The target is a PemK/MazF family toxin from a type II toxin-antitoxin system of Persephonella: MNKGDIYLANLNPTKGSELSKVRPVIIFQSEHLKDLPTVIIIPLSTDLRDNWFPLRVRIPKRGKLEKDSDAVVEQIRAIDKSRIIGNPIASLSKEELSLLDEAVLFVLGVK

The starting design is a 65-residue minibinder: SRAAIEAYFKSKLDALDAYWPRLMAWNAERQKKGKLKDHTEEQRKGYELFREWLLERKARELAAQ

Co-folded model of the target and the binder:
Amino acid sequence: MNKGDIYLANLNPTKGSELSKVRPVIIFQSEHLKDLPTVIIIPLSTDLRDNWFPLRVRIPKRGKLEKDSDAVVEQIRAIDKSRIIGNPIASLSKEELSLLDEAVLFVLGVK
Amino acid sequence: SRAAIEAYFKSKLDALDAYWPRLMAWNAERQKKGKLKDHTEEQRKGYELFREWLLERKARELAAQ
């Protein structure tokens, strides 16, 4: 499980506007933290928001990710690794991962 | 070092500037397929805000040298 890999994950249960369901998630965890029981993820959504950059970073369909998606950057969270399902279905390019790094710093208010 | 800071931010700005035209082309295709509002001005504002934020961070990192 490497940073930038895309997996299916069961995000149920959740509350309110938190993204739920079984959906694709981007692994967004440091290589130095592989032994934690949790993993940091960014969920994907097919409810595309063309005017929401950088809160939404477009991830075109690829591999087994069969629909164009947005990374929902502000819903970054830790989940238990048991929520991860199966093998990786796709991965980000280095360019996409590099941009997503900065989008995360932006939503976290890093100056 | 100054060179490392310059290289880091150049890499990030290059990634943004490669990503943005692809996003715009994609949105244009979706508009042609028949149901999308033109959000071009709002998207450009988001791009400019994010780009300026990167440049401000670069300036702070250089000033801390």

The site spans the target's L48 to P60 loop and strand, a helix running through E95 to F106, and its tail. Hydrophobic F53, L99 and F106 lie among charged residues such as D50, R58 and E102, and the binder meets them with two helices and their connecting loop. All structures and effects on binding here are computed predictions, not measurements.

Each step mutates the template, the best design so far. What do L23->I in binder helix 1 and E42->I in helix 2 do?

Prediction: Together they destabilize the complex. I23 rests against target R58 as leucine does, and I42 gains contact with target N51, but binder N27 leaves target D50. That loss may outweigh the gain, and the template stays.

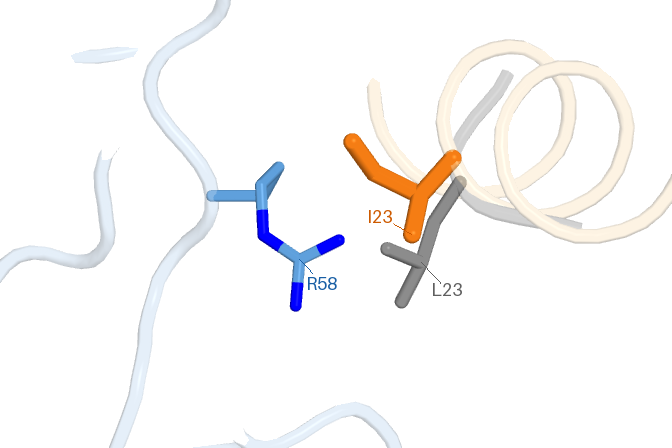
L23->I beside target R58, with the old side chain gray, the new one orange and target residues blue. Dashes in these pictures mark polar contacts in a single prediction; the discussion ignores those that don't recur across predictions.

What about Y8->W, a larger ring in helix 1?

Prediction: The complex is destabilized. Tyrosine hydrogen-bonds to target E102, which tryptophan only grazes, and binder K12 loses its bond to the backbone of target S98. The hydroxyl probably suits this acidic spot better than extra ring surface does.

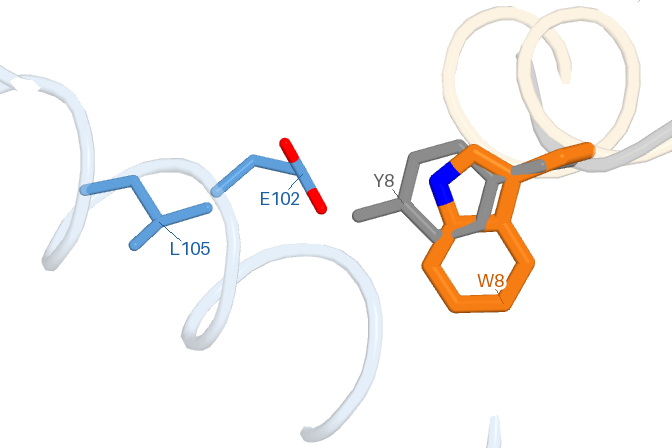
Y8->W with target E102 and L105.

Suppose L23->Y in helix 1 comes with H39->Y in the loop. What follows?

Prediction: This pair stabilizes the complex. Y23 keeps leucine's contact with target R58 and adds a hydrogen bond to the backbone of target D50, while Y39 lies against target N51 just as histidine does. The new bond is a plausible cause, though the step cannot separate the mutations. Both enter the template.

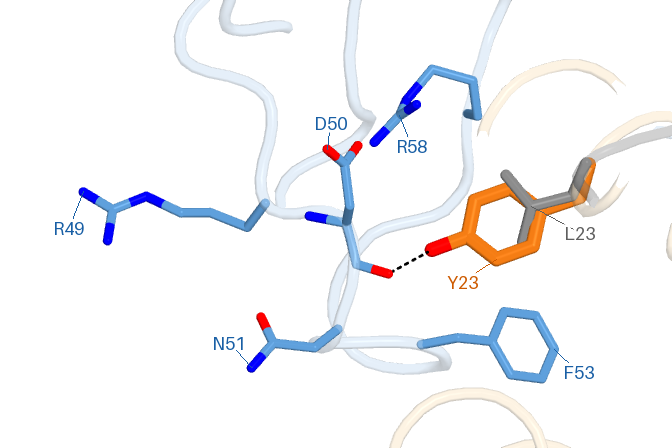
L23->Y among target R49, D50, N51, F53 and R58.

How does the template take Y19->E in helix 1 with Y47->L in helix 2?

Prediction: They greatly destabilize the complex. Binder Y19 nestles among target F53, V57, R58 and L99 and bonds to the R58 backbone, whereas Y47 only brushes F53. The variant cannot be placed reliably, so its contacts are unknown, but a carboxylate seems ill suited to Y19's largely nonpolar surroundings.

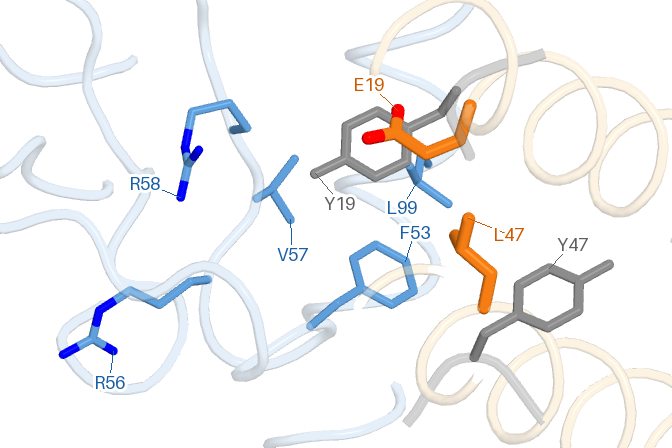
Y19->E and Y47->L with target F53, V57, R58 and L99.

And Y8->N in helix 1, paired with R60->W in helix 2?

Prediction: These mutations destabilize the complex. The shorter N8 loses the bond to target E102, and binder K12 gives up its bond to the target's S98 side chain and its salt bridge to D101. Position 60 hardly reaches target K111 either way, while binder W26 trades target P60 for a bond to D68. The thinner polar network around position 8 may be responsible.

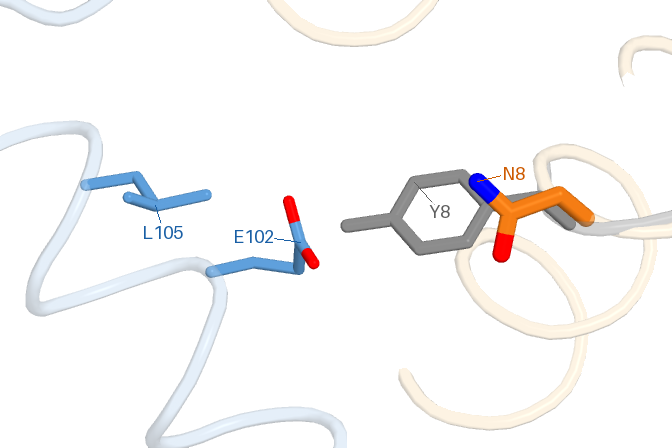
Y8->N near target E102 and L105.

What happens with Y23->R and Y47->W, one on each helix?

Prediction: The complex is strongly destabilized. R23 keeps the backbone bond to target D50 and adds a salt bridge to it, but sets a positive charge against target R58. W47, like tyrosine, only skims target F53. Binder Y19 loses target V57, though binder R22 and W26 gain contacts. Repulsion may outweigh the gains, but the bulkier W47 could also contribute.

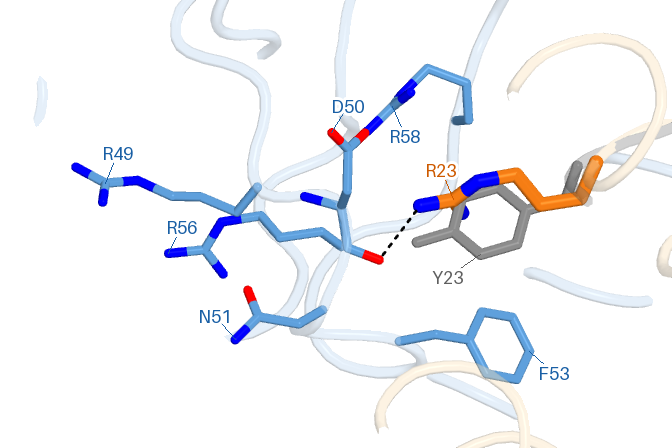
Y23->R with target D50, F53 and R58.

Now take S11->D in helix 1 and L54->K in helix 2. What do these charges do?

Prediction: They sharply destabilize the complex. In the template, S11 is in marginal contact with target S98 and L54 leans on target E102. Lysine might seem a natural partner for E102, yet no trustworthy arrangement emerges, and the contacts cannot say which mutation is at fault.

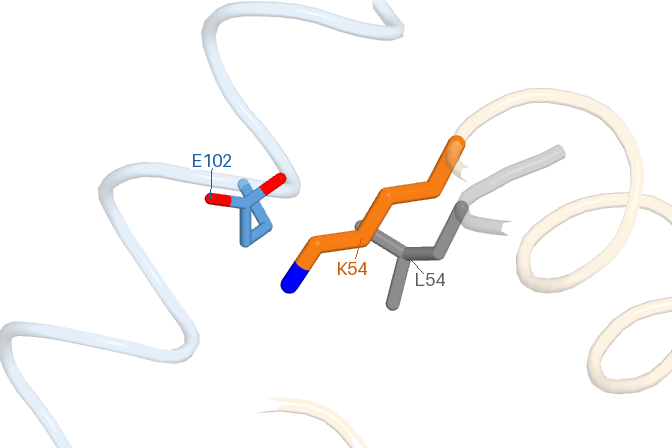
L54->K beside target E102.

What comes of K12->Y and Y19->H, both in helix 1?

Prediction: A large destabilization follows, leaving the binder's placement uncertain. In the template, K12 hydrogen-bonds to target S98 and forms salt bridges with D101 and E102, which neutral tyrosine cannot reproduce. Histidine offers less surface than Y19 to target F53 and L99. Either loss could matter.

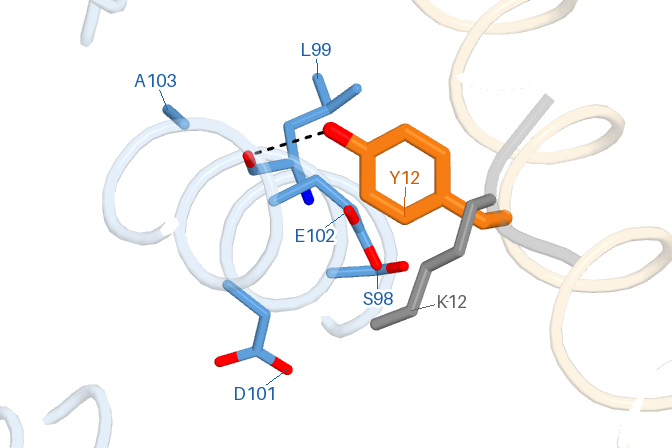
K12->Y with target S98, D101 and E102.

Staying in helix 1, what about Y19->D with R30->L?

Prediction: The pair heavily destabilizes the complex. Binder R30 lies along target L48 and pairs with D50, despite nearby R58. Leucine removes that charge, and aspartate removes the ring that fits between target F53 and R58. Both are plausible costs, but the variant has no dependable structure to check them against.

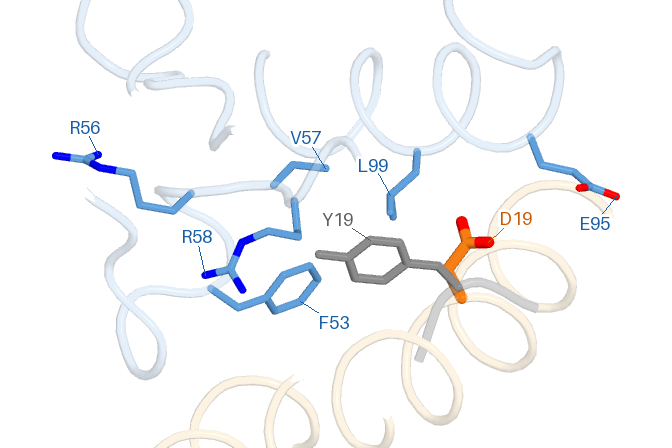
Y19->D laid onto the template's pose, with target F53, V57, R58 and L99.

How do A18->S in helix 1 and L49->E in helix 2 fare?

Prediction: They stabilize the complex. Alanine has no lasting target contact, whereas serine's hydroxyl bonds to target E95. Position 49 only grazes target F106 before and after. The added bond may explain the gain, although neither mutation is tested alone, and both are carried forward.

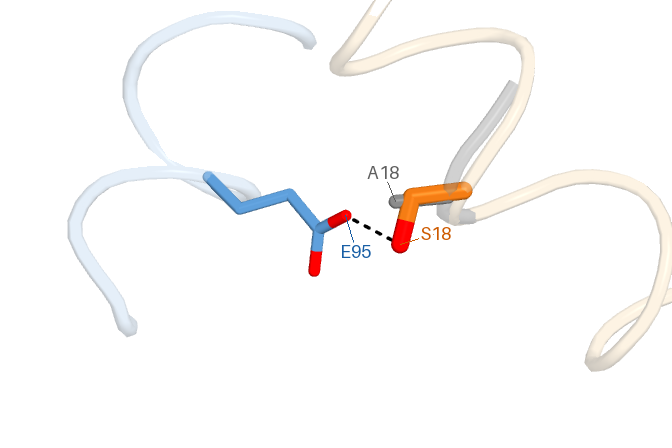
A18->S beside target E95.

What if helix 1 takes W20->F and R30->Q?

Prediction: The complex is markedly destabilized. F20 still meets target F53, but Q30 loses arginine's contact with target L48 and its salt bridge to D50. Binder Y19 also stops packing against target R58. The missing charge is a likely factor, though the smaller ring may share the blame.

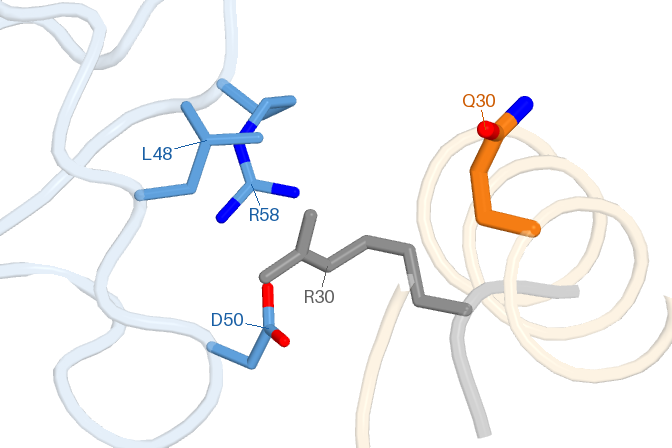
R30->Q with target L48, D50 and R58.

What does Y23->D do on its own?

Prediction: It greatly destabilizes the complex. Aspartate loses the backbone bond to target D50 and scarcely reaches R58. Binder W20 and F50 slip off target F53 and L99 respectively, although binder Y47 settles against F53. A short acid probably underfills this space and sits poorly near acidic D50.

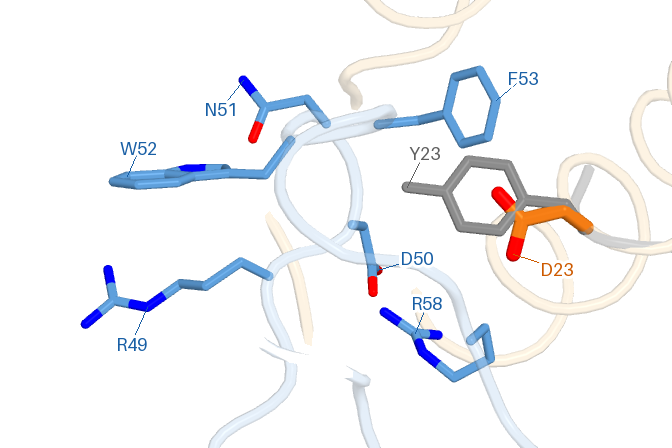
Y23->D among target R49, D50, F53 and R58.

One turn further along helix 1, what is the effect of N27->H?

Prediction: Histidine stabilizes the complex. It keeps asparagine's contact with target D50 and adds a hydrogen bond there. Binder Y23 now also rests on D50 and bonds to the backbone of target R49, suggesting that H27 helps seat its neighbor against the loop. H27 joins the template.

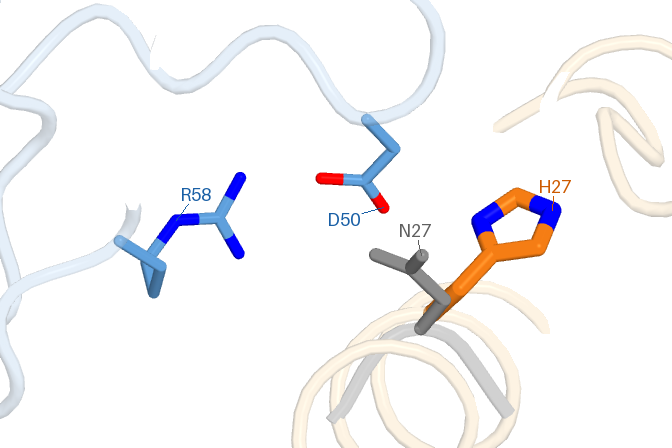
N27->H with target D50 and R58.

With H27 present, what does Y23->L, a return to the starting residue, bring?

Prediction: The reversal strongly destabilizes the complex. Leucine retains target R58 but loses the backbone bonds to R49 and D50 and the packing against D50 and F53. Binder R30 and F50 also lose some packing, while Q43 gains some. This single mutation shows that tyrosine itself matters here, probably by linking the target's loop and strand.

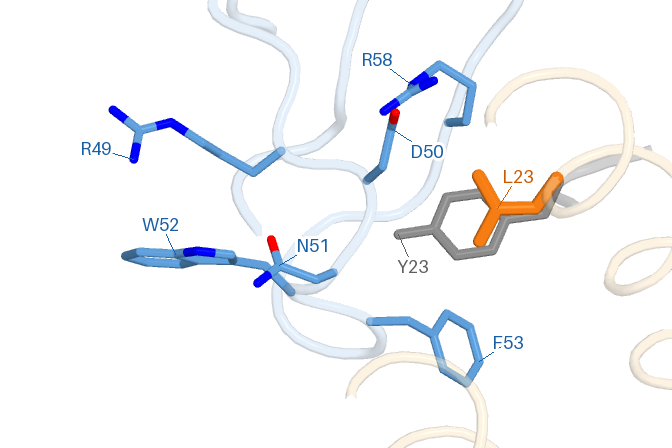
Y23->L with target R49, D50, F53 and R58.

How about Y23->F together with R30->L?

Prediction: The complex is severely destabilized. Phenylalanine still lies against target D50 and R58 but has no hydroxyl for the backbone bonds. L30 makes no persistent contact, so the salt bridge to D50 goes too. Both mutations plausibly loosen the hold on the same loop, in unknown proportion.

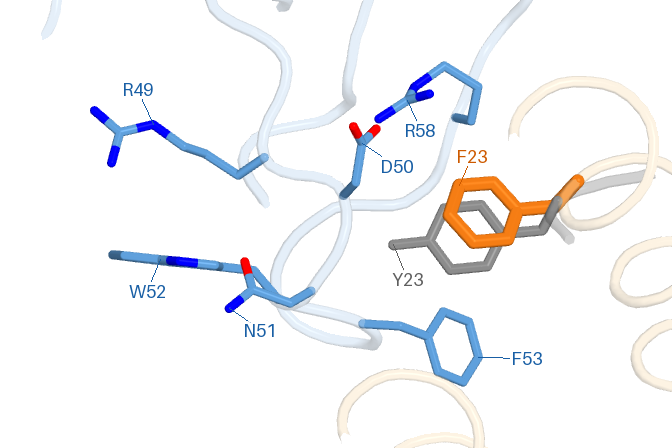
Y23->F beside target R49, D50, F53 and R58.

What follows from K12->R and L16->V in helix 1?

Prediction: They destabilize the complex by a wide margin, and no reliable pose results. In the template, K12 engages target S98, D101 and E102, and L16 covers target F53 and L99. Arginine keeps the charge and valine the hydrophobicity, so shape or reach may matter at one or both positions.

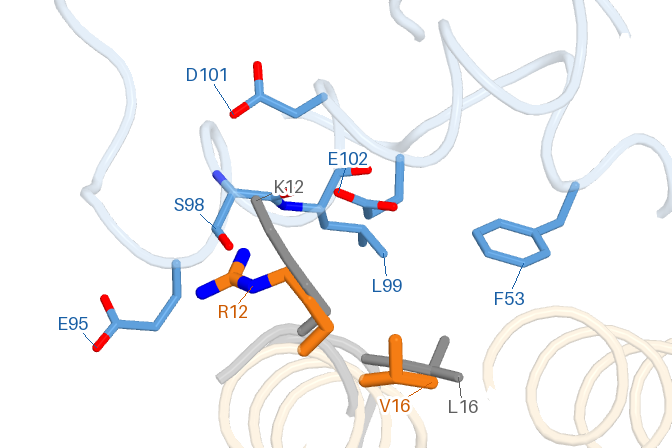
K12->R and L16->V laid onto the template's pose, with target F53, S98, L99, D101 and E102.

And what of Y23->I alone?

Prediction: Isoleucine greatly destabilizes the complex. It contacts target R58 and P60 but abandons tyrosine's bonds to the R49 and D50 backbone. Binder W26 shifts from target P60 to L48 and D68, and binder R30 no longer packs against L48 and D50. As with leucine, hydrophobic bulk seems insufficient here.

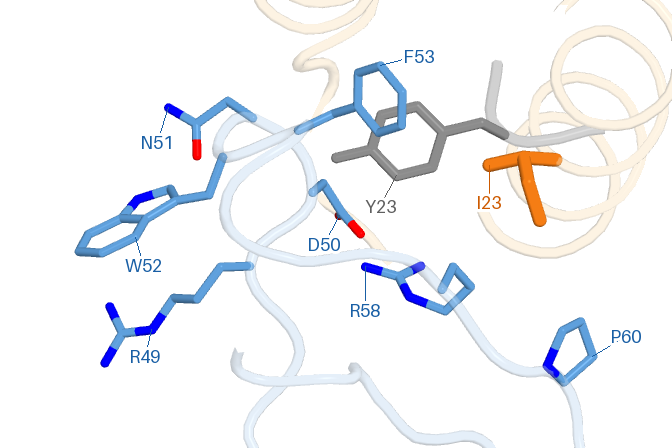
Y23->I with target R49, D50, R58 and P60.

The best design carries A18->S, L23->Y, N27->H, H39->Y and L49->E, which together are predicted to stabilize the complex greatly relative to the start: SRAAIEAYFKSKLDALDSYWPRYMAWHAERQKKGKLKDYTEEQRKGYEEFREWLLERKARELAAQ

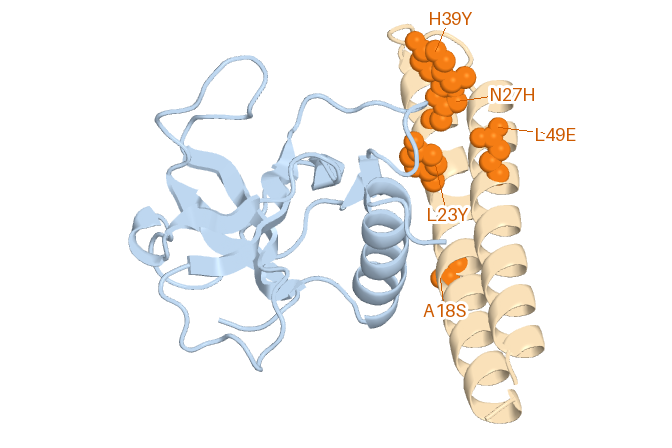
The final complex, with the target pale blue, the binder pale orange and side chains that differ from the start as orange spheres.

What, then, does this target want? The predictions favor a binder that grips the target's D50 loop, with tyrosine at binder position 23 for ring packing and backbone bonds, histidine at 27 for a hydrogen bond, and probably arginine at 30 for a salt bridge. Along the target's acidic helix, they favor binder Y8 and, on evidence from paired mutations only, K12 and a small hydrogen-bond donor at 18. Binder L16, Y19, W20, F50 and W53 cover the hydrophobic surface around target F53, L99 and F106, though the first three change only in pairs and the last two never do.

The predictions disfavor aliphatic or acidic residues at 23 and tryptophan at 8. Less certainly, they disfavor smaller polar residues at 19, loss of the charge at 30, and a new positive charge against target R58.